The surface this binder covers is a patch of helix, loop and strand on the HTH HARE-type domain-containing protein of Mesomycoplasma hyopneumoniae. The binder is a minibinder of 85 residues. Every structure and binding effect described here, however believable, is computed rather than measured.

The target sequence: MGLKPKKGYKNVKTIISIAIDFLKNRESAHFSDIFLEVQTSLMSKWENQLPNLSTDKILTLKRGELYKLLSIDGNFVPLGDNYWTLRSDLNA

The starting binder: GLSPKEEEEAARFFGAYEILYPLVRAGLLTKKEVKKILKLRYPKMSEDSFKEGAKKFFKKGEDLDPNSEDAKILVKNIKKYIKAN

At the outset, binder helices 1, 2 and 4 gather around target Ile72, with helix 4 also reaching target Thr14 to Ile16. Each round makes one or more swaps in the reference, meaning the best design so far, and is judged against it. Target residues are marked as such; all others belong to the binder.

Q: Is the target predicted to be bound less tightly after p.Glu8Tyr?

A: Yes, less tightly. Glu8, in helix 1, sits near the like charge of target Asp81, while tyrosine only brushes target Tyr67. Removing a repulsion might be expected to help, and Asp63 even gains a salt bridge to target Lys68, so the contacts leave this loss unexplained. Glu8 stays.

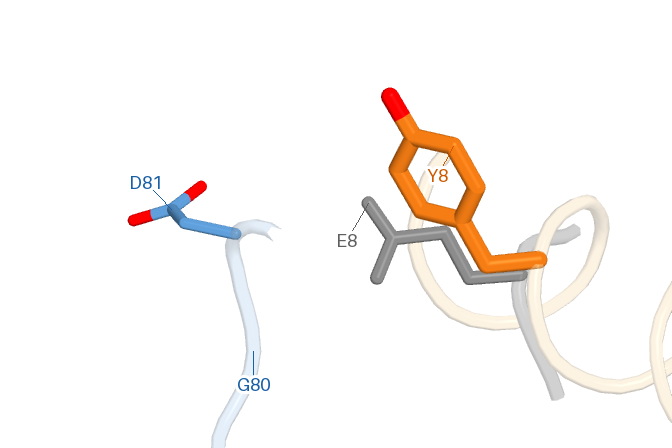
The p.Glu8Tyr site beside target Gly80 and Asp81, with the old side chain gray, the new one orange and target residues blue. In every panel, a dashed line is a polar contact in that particular model; the text counts only contacts that most of the models share.

Q: After p.Tyr42Phe/p.Leu64Ile, how well is this binder expected to bind?

A: Probably better than before. Both positions lie in loops. Phe42 lacks the hydroxyl of tyrosine and loses the hydrogen bond to the backbone of target Ser71; Ile64, like leucine, only grazes target Glu65 and Leu69. Elsewhere, Ile19 moves from target Leu69 to Ile72, and Arg41 gains a bond to the backbone of target Asp73. Neither swap can be credited alone, and both enter the reference.

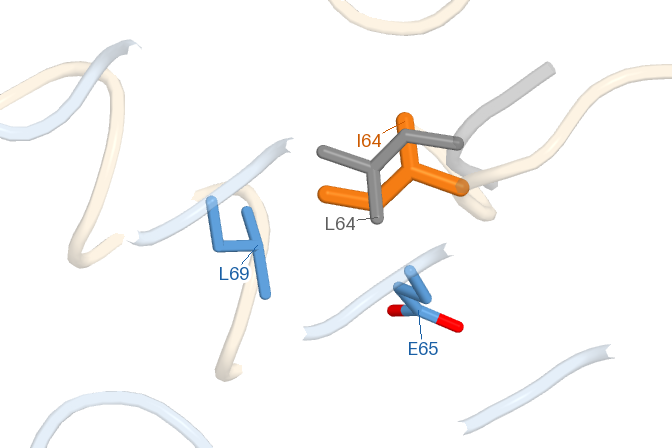
The p.Leu64Ile swap with target Glu65 and Leu69.

Q: What is the expected affinity change for the p.Leu74Arg variant?

A: A decrease. Leu74, in helix 4, rests against target Ile16, Leu69, Ile72 and Asp73. Arginine keeps the first two and forms a salt bridge with target Glu65, but leaves the others. An ion pair seems poor payment for disturbing this largely hydrophobic cluster. Leucine remains.

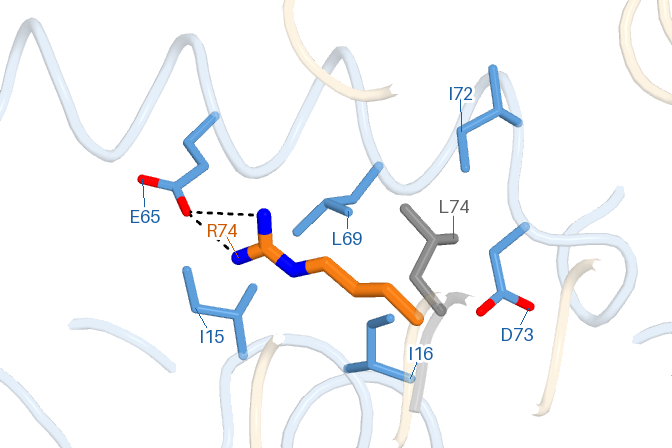
The p.Leu74Arg swap among target Ile16, Glu65, Leu69, Ile72 and Asp73.

Q: How would you characterise the predicted outcome of p.Leu20Gly?

A: Improved binding. Leu20, in helix 1, leans on target Ile72, which glycine scarcely reaches. However, Ala16 now meets target Ser71, and Glu8 hydrogen-bonds to the backbone of target Asp81. Glycine usually destabilises a helix, but here the lost bulk may let the helix settle more closely. Gly20 is carried forward.

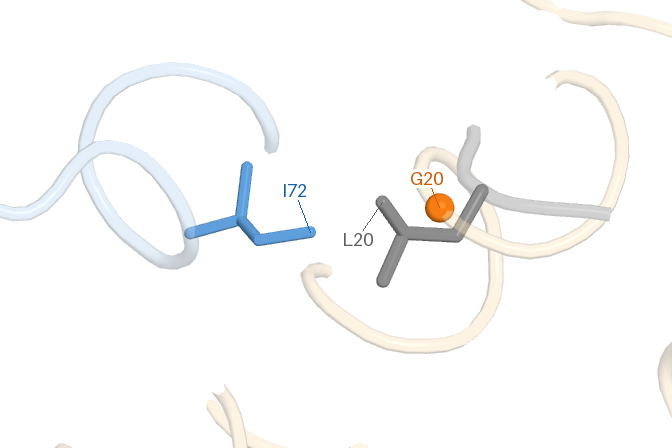
The p.Leu20Gly swap next to target Ile72.

Q: Will the modelled hold on the target be looser after p.Ala11Tyr/p.Arg41Lys?

A: No, about equally tight. Position 11, in helix 1, only skims target Tyr67 with either side chain. Arg41, in helix 2, hydrogen-bonds to the backbone of target Leu70, Ser71 and Phe76; lysine does likewise, with target Asp73 replacing Ser71. Glu8 loses its hydrogen bond with no evident net cost. The reference stands.

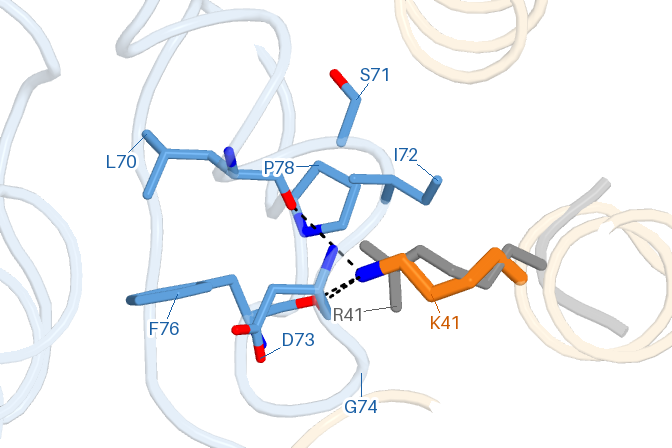
The p.Arg41Lys swap with target Leu70, Ser71, Asp73 and Phe76.

Q: After p.Arg41Lys/p.Asp63Glu, what does the model say about binding?

A: It is probably about as good as before. Lysine again bonds to the backbone of target Leu70, Asp73 and Phe76. In the loop, Glu63 preserves the salt bridge to target Lys68, though not aspartate's packing against it. Both swaps conserve charge, which may be why little changes. Neither is kept.

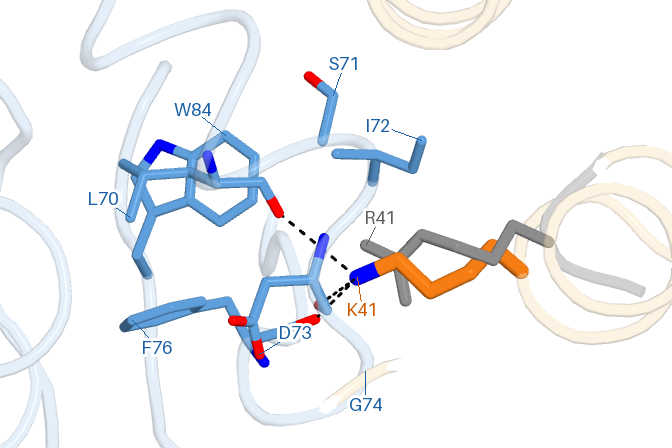
The p.Arg41Lys swap with target Leu70, Ile72, Asp73 and Phe76.

Q: What affinity change is expected for p.Glu8Leu/p.Glu18Leu?

A: A large decrease. Leu8 cannot make the hydrogen bond to the backbone of target Asp81. Further along helix 1, Glu18 lies against target Lys68 in a salt bridge, whereas Leu18 finds no lasting partner. Two polar links vanish together, so their shares of the loss are unknown. Both glutamates stay.

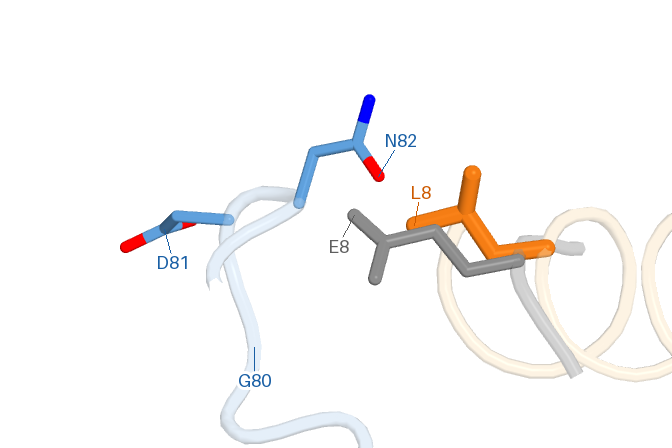
The p.Glu8Leu swap near target Gly80, Asp81 and Asn82.

Q: What is the computed binding outcome of p.Arg41Lys by itself?

A: Essentially unchanged binding. Lysine retains the hydrogen bonds to the backbone of target Leu70, Ser71 and Phe76 and adds one to target Asp73, while giving up arginine's packing. Backbone carbonyls accept hydrogen bonds, so a long, positively charged donor appears to be what this spot needs. The reference keeps arginine.

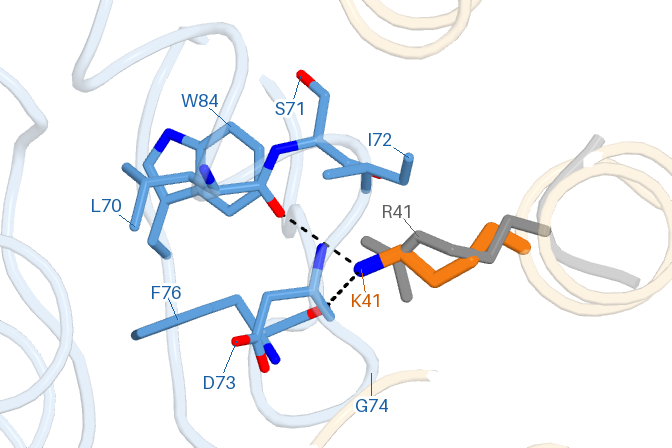
The p.Arg41Lys swap with target Leu70 through Gly74 and Phe76.

Q: Should we predict that the target is bound less tightly after p.Glu8Asp/p.Leu38Gln?

A: Yes, less tightly. Asp8 keeps the charge but is one carbon shorter, and it misses the backbone of target Asp81. In helix 2, polar Gln38 loses leucine's faint touch on target Ile72. Reach at 8 or hydrophobicity at 38 could be responsible. The pair is dropped.

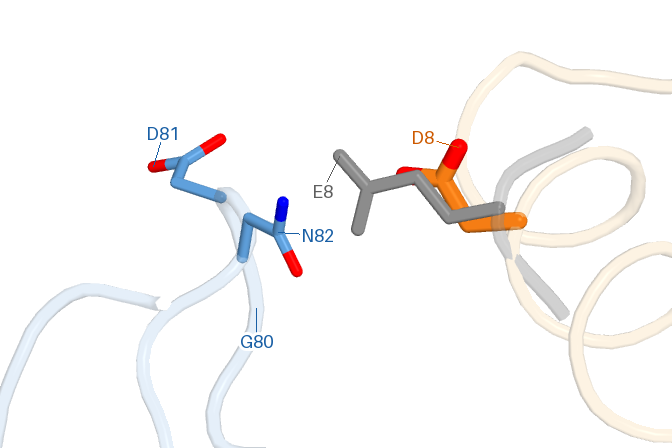
The p.Glu8Asp swap near target Gly80, Asp81 and Asn82.

Q: After p.Ile37Val/p.Asp63Ala, how well should this binder bind in the model?

A: Probably better than before. Val37, in helix 2, sits on target Ile72 just as isoleucine does. Ala63 gives up the salt bridge to target Lys68, which still has Glu18 as a partner. That bridge looks dispensable, but the contacts do not account for the gain. Both swaps join the reference.

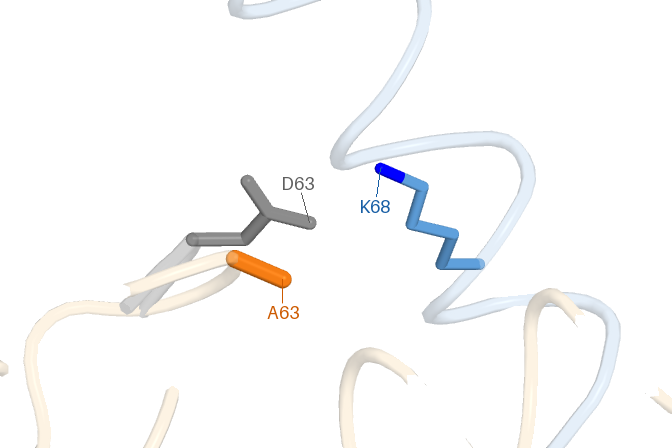
The p.Asp63Ala swap beside target Lys68.

Q: What is the expected affinity change for the p.Glu8Tyr/p.Asp70Val variant?

A: A large decrease. Asp70, in helix 4, nestles against target Thr14 and hydrogen-bonds to the backbone of target Ile15 and Ile16. Those residues begin a helix, where free amide groups welcome a carboxylate, and valine offers no substitute. The variant has no reliable modelled placement, and Tyr8 has already fared poorly alone, so the blame may be shared. Neither is adopted.

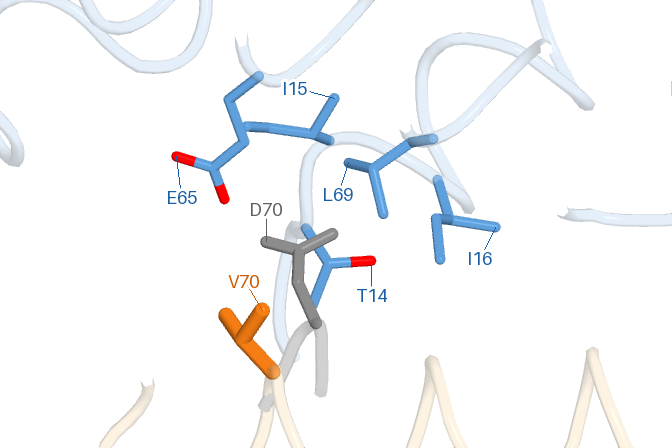
The p.Asp70Val variant laid onto the earlier design's pose, with target Thr14, Ile15 and Ile16.

Q: How would you describe the predicted outcome of p.Arg41Ile/p.Tyr81Phe?

A: Impaired binding. Ile41 still touches target Ile72, but its side chain cannot donate hydrogen bonds, and arginine's links to the target backbone disappear. Phe81, in helix 4, keeps tyrosine's contacts with target Gly74 and Arg87. Position 41 is thus the likelier cause, though it is not isolated. The reference is unchanged.

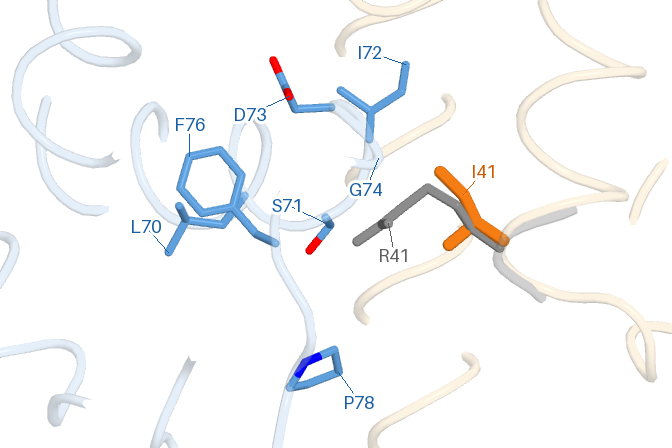
The p.Arg41Ile swap with target Leu70, Ser71, Ile72 and Phe76.

Q: Is the target expected to be held less tightly after p.Phe58Arg/p.Glu69Asp?

A: No, about equally tightly. Position 58, in helix 3, stays clear of the target with either side chain. Asp69, in helix 4, lies against target Val12 as glutamate does. With the contacts preserved, a tie makes sense, and the reference holds.

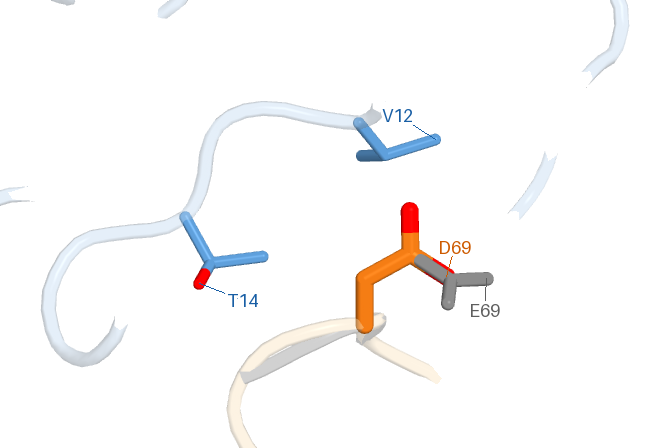
The p.Glu69Asp swap beside target Val12 and Thr14.

Q: After p.Arg41Tyr/p.Asp70Trp, how well is this binder predicted to bind?

A: Probably far less well than before. Both residues that anchor to the target backbone, around Ser71 and Ile15 respectively, become bulky aromatics. The model cannot place the variant with confidence, so the new contacts are unknown. Lost hydrogen bonds and crowding are both plausible causes. The pair is discarded.

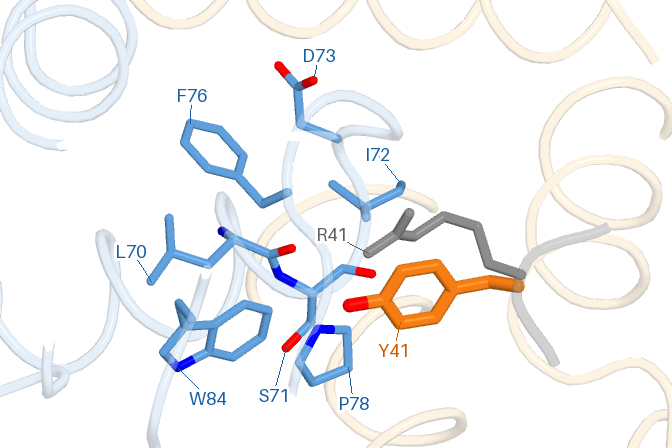
The p.Arg41Tyr variant overlaid on the earlier design's pose, with target Leu70, Ser71 and Phe76.

Q: What change in affinity do we expect for p.Ala16Ile/p.Arg41Lys?

A: A decrease. The binder's new Ile16 touches target Ser71 and Ile72, as alanine does, but Val37 comes away from target Ile72. Lys41 now bonds to the backbone of target Ser71 and Asp73, missing Leu70 and Phe76. Since lysine alone is neutral in an earlier reference, suspicion falls on the branched isoleucine crowding a close fit. Neither is retained.

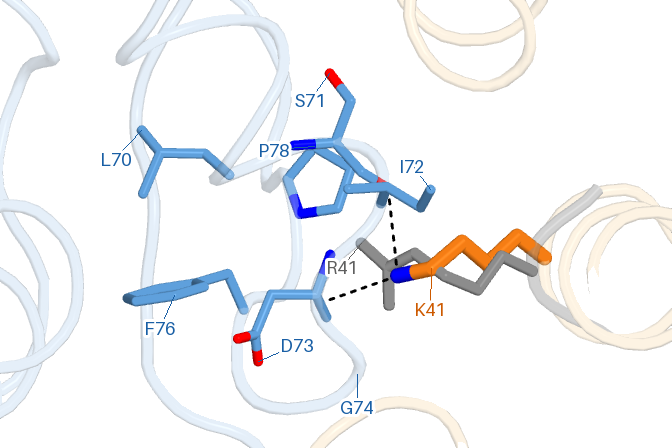
The p.Arg41Lys swap with target Ser71, Ile72 and Asp73.

Q: How would you characterise the modelled outcome of p.Arg12Leu/p.Asp70His?

A: Severely impaired binding. Arg12, in helix 1, stretches across target Tyr67, Ser71, Pro78 and Trp84, a span leucine is probably too short to cover. Histidine removes the carboxylate facing the backbone of target Ile15 and Ile16. No trustworthy arrangement emerges, and either swap could be at fault. Both are left behind.

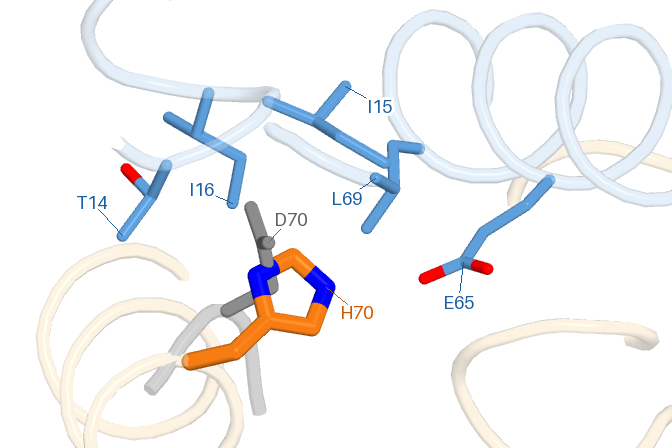
The p.Asp70His variant placed on the earlier design's pose, with target Thr14, Ile15 and Ile16.

Q: Will the target be bound less tightly in the model after p.Ala11Pro/p.Asn77Glu?

A: Yes, much less tightly. Asn77, in helix 4, hydrogen-bonds to target Asp73. Glutamate bonds to target Asn75 instead and puts a negative charge beside that aspartate. Pro11 makes as little contact as alanine, but proline tends to break helices. Repulsion, a distorted helix 1, or both may explain the drop. The reference stays.

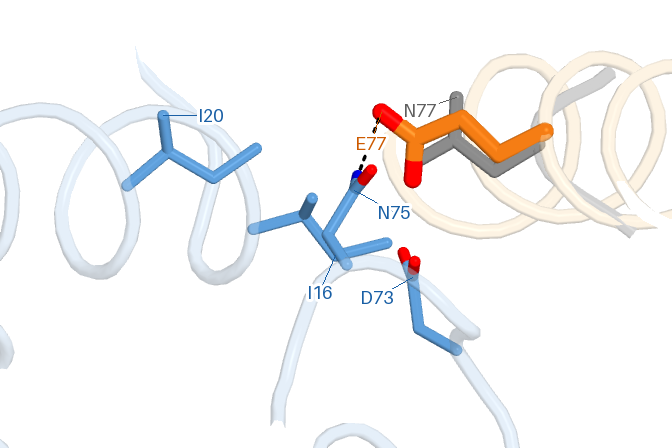
The p.Asn77Glu swap with target Asp73 and Asn75.

Q: After p.Ala16Phe/p.Gly20Leu, how well do we expect this binder to bind?

A: Probably much less well than before. Ala16 and Gly20 lie one helical turn apart, facing target Ile72, and enlarging both leaves no dependable model of the complex. Crowding is a reasonable inference, consistent with the earlier gain from removing Leu20. The small residues remain.

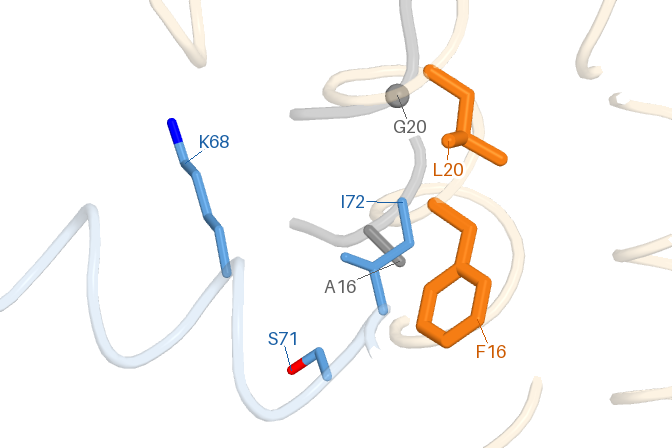
The p.Ala16Phe/p.Gly20Leu swaps with target Lys68, Ser71 and Ile72.

Q: What is the expected affinity change for the p.Val37Ala/p.Phe42Leu variant?

A: A large decrease. Ala37 no longer reaches target Ile72, and Leu42 loses the light touch of phenylalanine on target Ser71. These losses seem small for such a drop; the larger side chains may also support helix 2 and the loop after it. Neither swap is taken up.

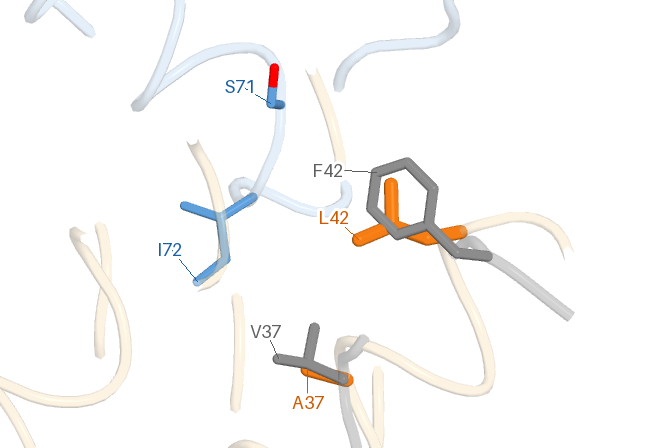
The p.Val37Ala/p.Phe42Leu swaps with target Ser71 and Ile72.

The best design overall is therefore the reference from round 10, carrying p.Leu20Gly/p.Ile37Val/p.Tyr42Phe/p.Asp63Ala/p.Leu64Ile. It is predicted to bind far better than the start, with a confidently modelled interface.

Its sequence: GLSPKEEEEAARFFGAYEIGYPLVRAGLLTKKEVKKVLKLRFPKMSEDSFKEGAKKFFKKGEAIDPNSEDAKILVKNIKKYIKAN

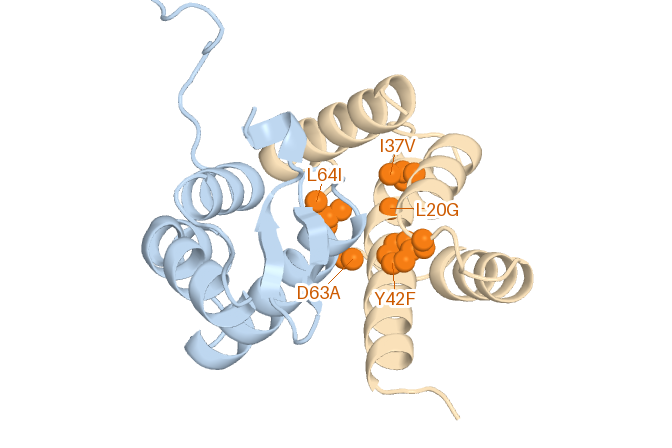
The whole final complex, with the target pale blue, the binder pale orange and side chains that differ from the start as orange spheres.

So what does this target want? The predictions favor a fitted hydrophobic surround for target Ile72: small residues at 16 and 20, with Ile19, Val37, Leu74 and Ile78 supplying the packing, and Phe42 nearby. They also favor polar anchors to the target backbone: arginine or lysine at 41, aspartate at 70 and glutamate at 8. Arg12 covers target Tyr67 and Trp84, Glu18 pairs with target Lys68, and neutral Asn77 suits target Asp73. The case for positions 12, 16, 18, 37, 42, 70 and 77 rests on combined swaps, and Ile19 and Ile78 are untested.

The predictions argue against bulk at 16 and 20, arginine at 74, hydrophobic replacements for the anchors, and shrinking 37 and 42 together to alanine and leucine. An acid at 77 and proline in helix 1 are jointly suspect. Salt bridges deserve no automatic credit: one design gains a bridge and is predicted to bind worse, while another loses one and is predicted to bind better.